Engineer: The target is an OmpR-family DNA-binding response regulator from Burkholderiales.

Target sequence: MLILDWQGSDLDGAEVLRRAREKLAPKAPVLFMTNSAGEDDIVAGIKAGADDYLVKPLRRNELALRAQALLRIAYPTQNSAEQLQFGNYTFETRAGRLLMDGEPLDVTHKEFALALLFFRNLGRPLSRAYIHEAVWQRETALPSRTMDTHVSRVRNKLQLKPEHGYRLVPVYSYGYRLEKLSSQPANA

Starting minibinder: HNPYPGARMILIQNLDPKNPEDVRNFRIVTEVMREVMEEKARRAGRSIRVREERLGPDRVEVVIEIVQ

Folding the sequences together gives this model.
Amino acid sequence: MLILDWQGSDLDGAEVLRRAREKLAPKAPVLFMTNSAGEDDIVAGIKAGADDYLVKPLRRNELALRAQALLRIAYPTQNSAEQLQFGNYTFETRAGRLLMDGEPLDVTHKEFALALLFFRNLGRPLSRAYIHEAVWQRETALPSRTMDTHVSRVRNKLQLKPEHGYRLVPVYSYGYRLEKLSSQPANA
Amino acid sequence: HNPYPGARMILIQNLDPKNPEDVRNFRIVTEVMREVMEEKARRAGRSIRVREERLGPDRVEVVIEIVQ
């Protein structure tokens, strides 16, 4: 697990994260610390590949809860199914590897968990509270923008777009829904 | 390829020793890191090793790993 001090001052944090990932197991969770609760700084850290963040000054209990939550997600119990397949997507739950059309996708642990949640609930609108508990645990405080950023990255990385037969959309004032579209021109 | 997804926690922090907030945050983070890793090691019947290295005048790396 990596804990990274991200001062939000420049590109240094993203470069440090990139270099540190070369030293770590490919699925090591990343938590960054920042001086700024500013929306742009938090989004930048998540886009650079962090799984979660903390704002200084640090609180001991909050740090412990977020770190333990990430470790729980990254190292799931042996009760998890080894492989789940949804259309052209394969979720290797033990390895944390996600394949699209047999090709590996580069996703974080949070992105993997979030994507799997949507596919297990295909067509069902999921509330923000439900998504938060399932992926980030109810006990952790989570700014809503953290979830929105992860959803956007999942949509883009998995190509969940109408052209590919899917749509990952907000459900206004409620949460998100992954839809499978059947409007492809099946020749009649 | 890493055949050991070893129980390793790494901190990379900006630490100005003249800045009391940096020092406070360093103490909190390293204490939590140690507590988490000691519990993991204890459950596995193992111990931890802690290493600290300065990466520059204002940057520190701390590595905690489970050992035999």
């Amino acid at each position: 697990m990596l804990i990274l001090d991200w001062q939000g001052s420049d590109l240094d944090g993203a470069e440090v994260l990139r270099r540190a990932r070369e030293k770590l197991a490919p699925k090591a969770p990343v938590l960054f610390m920042t001086n700024s609760a500013g929306e742009d700084d938090i989004v930048a850290g998540i886009k650079a590949g962090a799984d979660d963040y903390l704002v200084k000054p640090l609180r001991r209990n909050e740090l412990a809860l977020r770190a333990q939550a990430l470790l729980r997600i990254a190292y799931p119990t042996q009760n998890s199914a080894e492989q789940l397949q949804f259309g052209n997507y394969t979720f290797e739950t033990r390895a944390g590897r996600l394949l699209m059309d047999g090709e590996p996708l580069d996703v974080t642990h949070k992105e993997f968990a979030l994507a799997l949640l949507f596919f297990r609930n295909l067509g069902r609108p999921l509330s923000r509270a439900y998504i938060h508990e399932a992926v980030w645990q109810r006990e952790t405080a989570l700014p809503s923008r953290t979830m929105d950023t992860h959803v956007s990255r999942v949509r883009n990385k998995l190509q969940l777009k109408p052209e590919h037969g899917y749509r990952l959309v907000p459900v206004y004032s409620y949460g998100y829904r992954l839809e499978k579209l059947s409007s492809q021109p099946a020749n009649a | 390829h890493n055949p050991y997804p070893g129980a390793r926690m790494i901190l990379i922090q900006n630490l100005d020793p003249k800045n009391p907030e940096d020092v406070r945050n360093f103490r909190i983070v390293t204490e939590v890191m140690r507590e988490v890793m000691e519990e993991k090691a204890r459950r596995a019947g193992r111990s931890i090793r802690v290493r600290e290295e300065r990466l520059g005048p204002d940057r520190v790396e701390v590595v905690i790993e489970i050992v035999q």

Analyst: Every structure and every effect on binding here is a computer model's judgement of the interface, not a measurement.

Engineer: Is complex formation favoured or disfavoured by the binder replacement I28E?

Analyst: Neither; predicted binding is about the same, so the starting design remains our reference. Ile28, on the binder's first helix, rests against target Arg60. Glutamate could in principle pair with that arginine, but only grazes it.

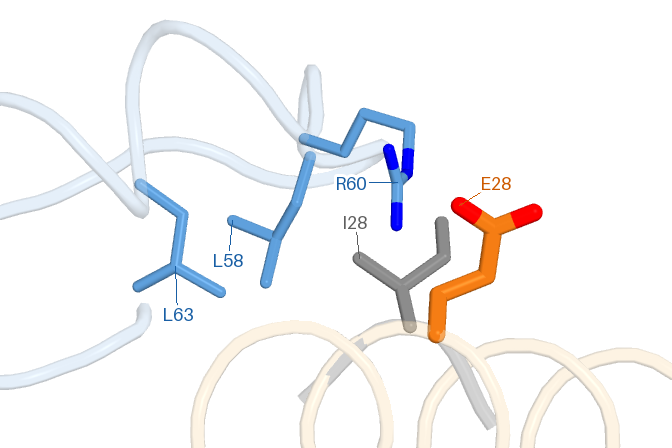
I28E, with the old side chain in gray, the new one in orange, and target Leu58, Arg60 and Leu63 in blue. Throughout, dashed lines are the polar contacts of just the one model drawn; the text goes by what most predictions agree on, which may be fewer bonds.

Engineer: Categorise M9I+V36I: affinity-enhancing, affinity-reducing or affinity-neutral.

Analyst: Affinity-enhancing in the prediction, and this candidate becomes the reference. Position 9, on the binder's first strand, touches target Met1 either way. On the helix, Val36 hardly reaches target Gln68 and Leu71, whereas the larger isoleucine sits against Ala64 and Gln68. Fuller packing may outweigh a lost salt bridge between binder Arg59 and target Asp12, though neither replacement can be credited alone.

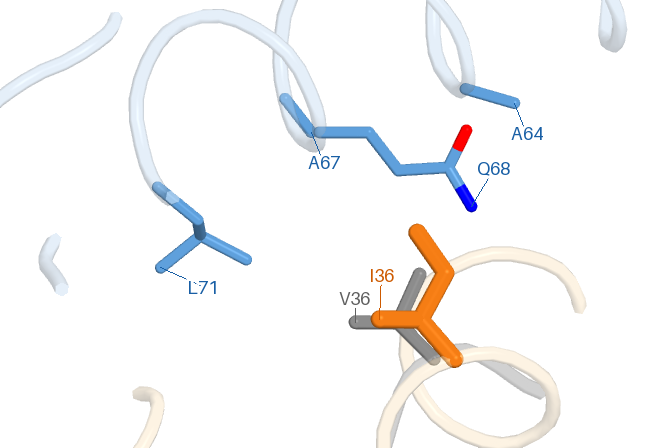
V36I beside target Ala64, Ala67, Gln68 and Leu71.

Engineer: Does Q13M leave binding unchanged?

Analyst: No, predicted binding goes up, and the replacement is kept. Gln13, on the first strand, contacts the target's Met33; methionine lies against both that residue and target Asp5. A flexible, less polar side chain probably makes a better neighbour for the target's methionine.

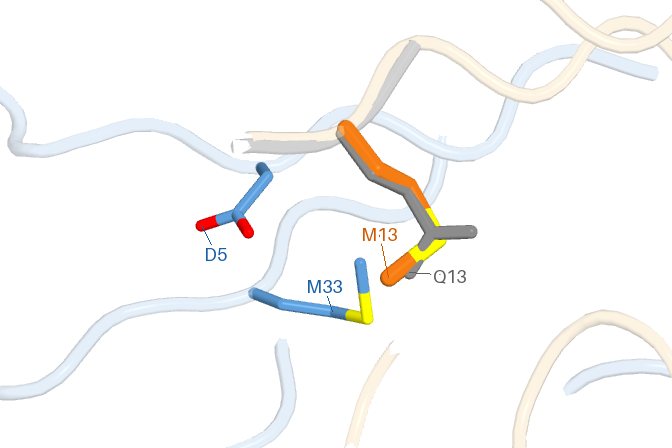
Q13M with target Asp5 and Met33.

Engineer: Does V29E+M33A favour or disfavour the complex?

Analyst: It is predicted to disfavour it strongly, so the reference stands. Binder Val29 nestles against target Met33 and Leu63, and binder Met33 against target Ile3 and Ala67. The candidate cannot be placed reliably, leaving its contacts unknown. Adding charge while removing bulk plausibly spoils this hydrophobic patch, but the two effects cannot be separated.

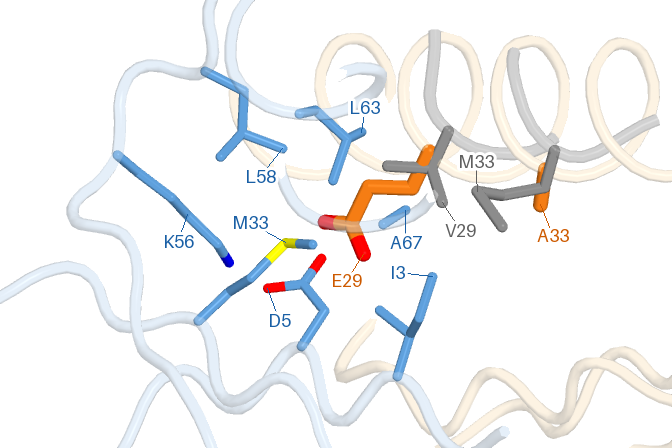
V29E+M33A among target residues including Ile3, Met33, Leu63 and Ala67.

Engineer: How would you categorise R59L?

Analyst: As sharply affinity-reducing in the model, and it is dropped. In the reference, Arg59 on the binder's third strand only brushes target Asp5, Asp10 and Val16; with leucine, no dependable arrangement emerges. Such faint contacts don't explain the drop, though a positive charge may matter near these aspartates and Asp12, its earlier partner.

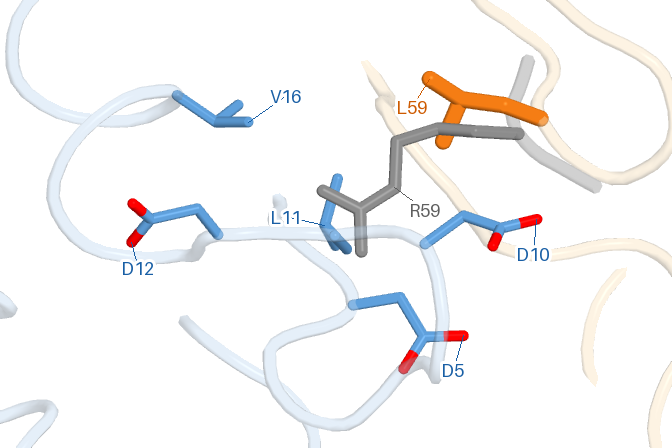
R59L near target Asp5, Asp10, Asp12 and Val16.

Engineer: Is binding unchanged by I36F?

Analyst: No, computed binding falls steeply, and Ile36 stays. Isoleucine touches target Ala64 and Gln68, while phenylalanine retains only Gln68. The rigid ring may fit this helical surface less well than a compact aliphatic group.

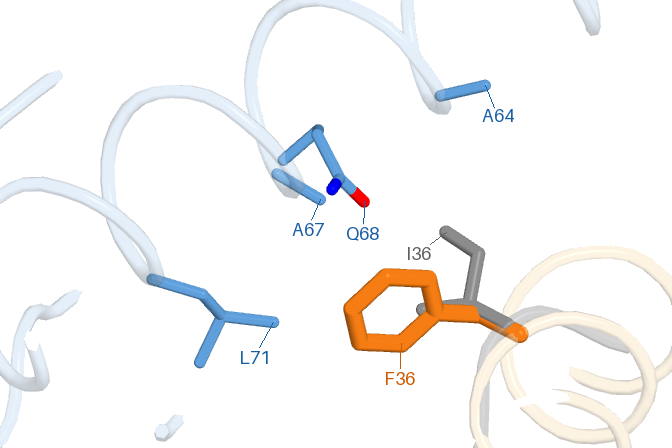
I36F with target Ala64, Ala67, Gln68 and Leu71.

Engineer: Is complex formation favoured or disfavoured by N25L?

Analyst: Heavily disfavoured, by prediction, so the reference holds. Asn25, on the binder's helix, lies against target loop residues Lys56 and Leu58. Leucine keeps both and adds target Met33, but binder Met13 loses its contact with that methionine, and binder Asn14 its packing against target Asp5. Leucine may be unsettling the surrounding fit.

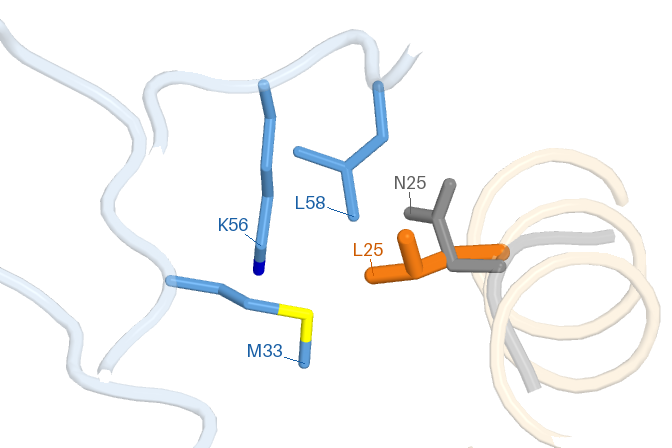
N25L beside target Met33, Lys56 and Leu58.

Engineer: Which affinity category does I10V+L11V fall into?

Analyst: Affinity-neutral as modelled, and it is not carried forward. Val10 preserves Ile10's backbone hydrogen bonds with target Met1 and Ile3 and its packing with Leu2 and Leu24, losing Lys23. Val11 scarcely reaches target Ile3, which Leu11 rests against. The intact pairing between binder and target strands may be why shorter side chains are tolerated.

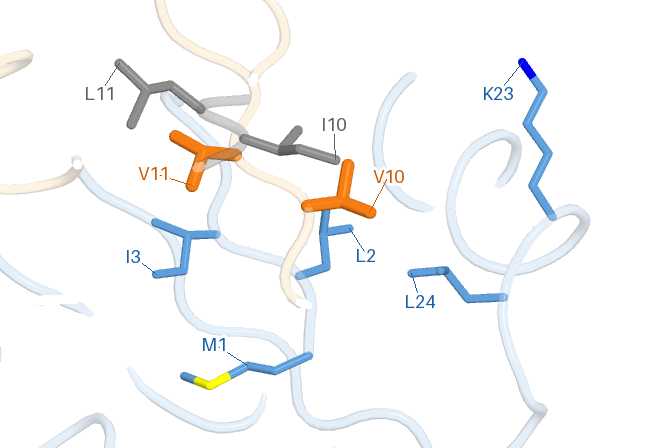
I10V+L11V with target Met1, Leu2, Ile3, Lys23 and Leu24.

Engineer: Does N25W leave binding as it is?

Analyst: No, predicted binding goes far down, and Asn25 remains. Tryptophan adds target Pro57 to the existing Lys56 and Leu58 contacts, while binder Ile28 comes away from target Arg60. The bulky ring may hinder the seating of the helix.

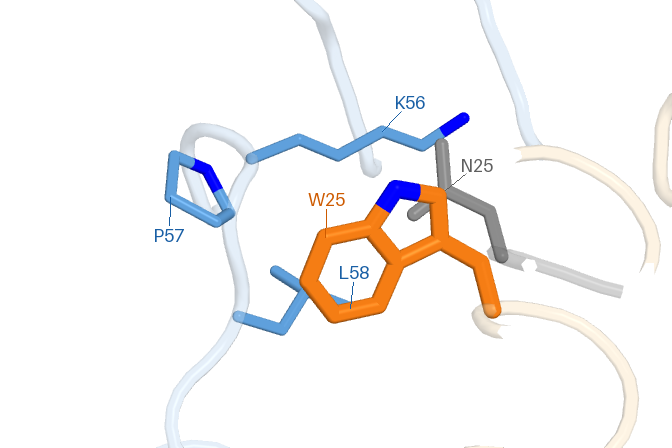
N25W next to target Lys56, Pro57 and Leu58.

Engineer: Does M13Y favour or disfavour complex formation?

Analyst: Neither, in the prediction, so the reference keeps Met13. Tyrosine touches the same target residues, Asp5 and Met33. The binder shifts and picks up contacts, including one between its Asn14 and target Gln7, without a clear benefit. Either side chain seems to supply enough nonpolar surface here.

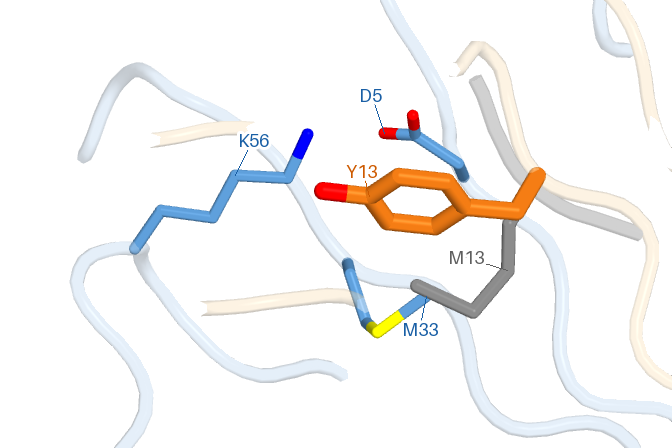
M13Y with target Asp5, Met33 and Lys56.

Engineer: Categorise N25I by its effect on affinity.

Analyst: Strongly affinity-reducing, as computed, and it is set aside. Isoleucine keeps target Lys56 but trades Leu58 for Met33. Since leucine, tryptophan and isoleucine all fare badly despite differing contacts, I infer that this position suits a small polar side chain.

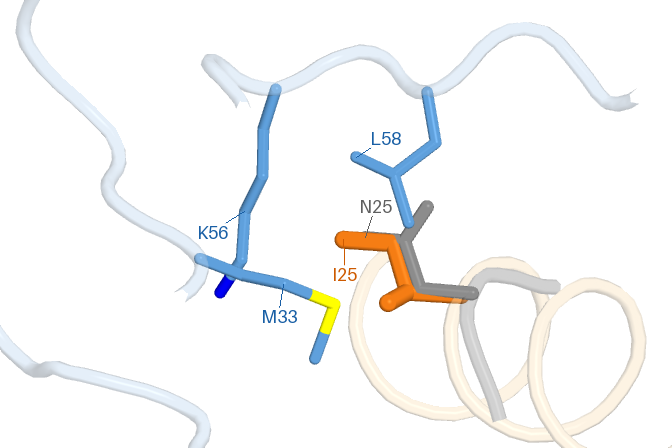
N25I near target Met33, Lys56 and Leu58.

Engineer: Does E61D leave binding unchanged?

Analyst: No, binding is expected to go down, so Glu61 stays. From the binder's third strand, it forms a salt bridge with target Lys23. Aspartate has the same charge but makes no lasting target contact, probably because it is one carbon shorter.

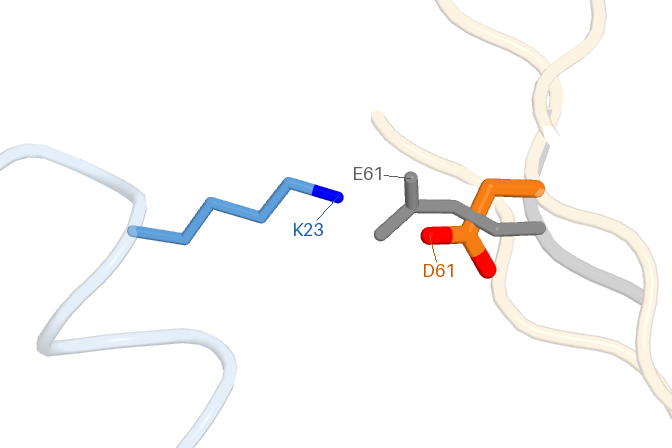
E61D and target Lys23.

Engineer: Is the complex favoured or disfavoured by N14Y?

Analyst: Greatly disfavoured in the model, and the reference is retained. Asn14, on the first strand, lies against target Asp5 and hydrogen-bonds to it through the binder backbone. Tyrosine keeps the bond, but rests against target Gln7 and Leu11 instead. A compact polar residue may fit better beside the aspartate.

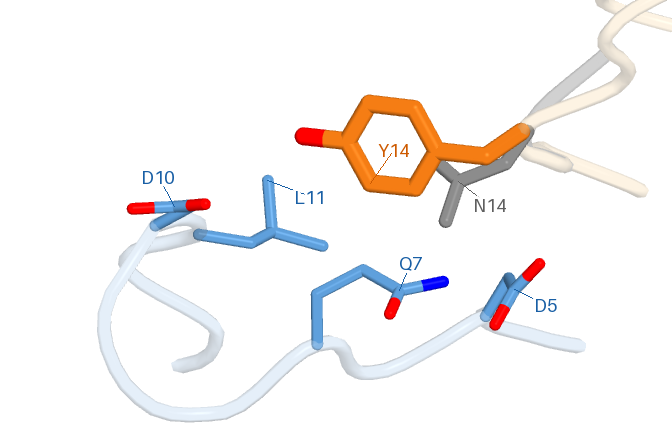
N14Y among target Asp5, Gln7, Asp10 and Leu11.

Engineer: Is A7L affinity-enhancing, affinity-reducing or affinity-neutral?

Analyst: It is predicted to be affinity-enhancing, and this candidate becomes the reference. Ala7, in a binder loop, has no consistent target contact, whereas leucine reaches target Tyr75. Binder Ile9 also gains contact with target Met1, while Ile36 loses target Ala64. The benefit plausibly comes from laying a hydrophobic side chain against the aromatic ring.

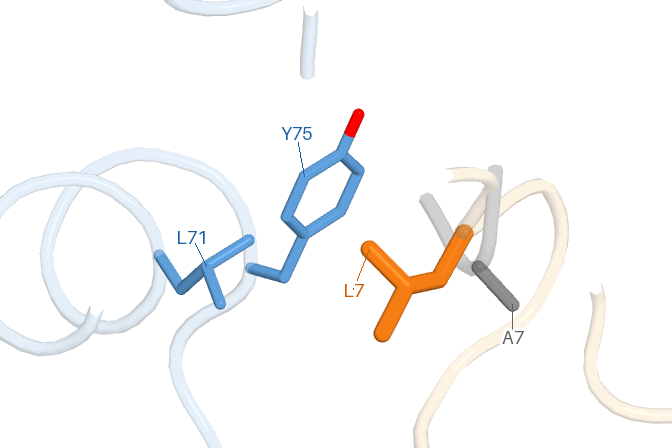
A7L beside target Leu71 and Tyr75.

Engineer: Does binding stay the same with R24I?

Analyst: Yes, predicted binding is essentially unchanged, and the reference keeps Arg24. This helix residue hydrogen-bonds to the backbone of target Leu58, while isoleucine finds no regular partner. That bond appears dispensable.

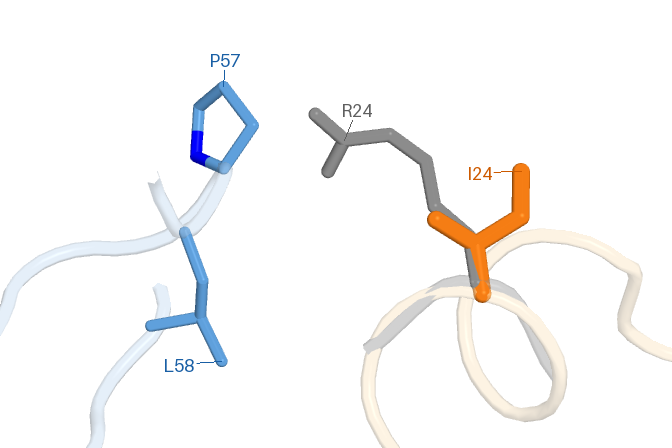
R24I near target Pro57 and Leu58.

Engineer: Which design is best overall?

Analyst: The one carrying A7L+M9I+Q13M+V36I. Its predicted binding is far better than the starting design's, and its interface is modelled with confidence.

Its sequence: HNPYPGLRIILIMNLDPKNPEDVRNFRIVTEVMREIMEEKARRAGRSIRVREERLGPDRVEVVIEIVQ

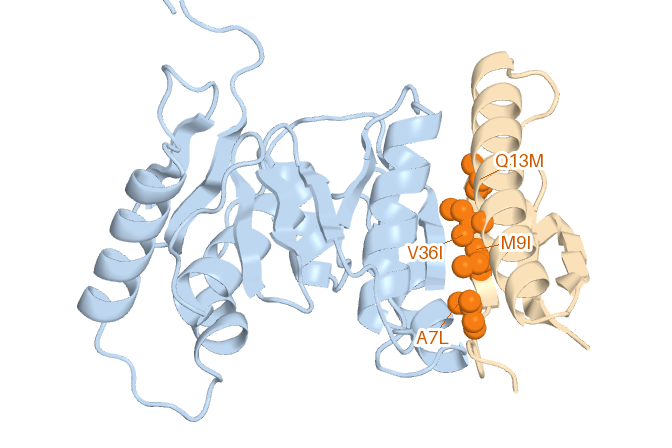
The whole final complex, with the target in pale blue, the binder in pale orange and side chains that differ from the start as orange spheres.

Engineer: What does this target want from a binder?

Analyst: The predictions favour a strand, binder positions 8 to 14, whose backbone hydrogen-bonds to target Met1, Ile3 and Asp5. They favour aliphatic side chains at 9 to 12, methionine or tyrosine at 13, asparagine over tyrosine at 14, and leucine at 7 to reach target Tyr75.

On the binder's helix, they favour hydrophobic Val29, Val32, Met33 and Ile36 against the target surface around Ile3, Met33 and Leu63 to Gln68, with small, polar Asn25 beside target Leu58. Binder Glu31 and Glu35 pair with target Arg60, though neither is varied. On the third strand, they favour Arg59 near target Asp12 and glutamate over aspartate at 61, although its bridge to target Lys23 is absent from the final model.

Binder positions 24 and 28 tolerate the replacements tried. The predictions argue against hydrophobic residues at 25, aromatic bulk at 14 or 36, leucine at 59, and combining a charge at 29 with a shortened side chain at 33.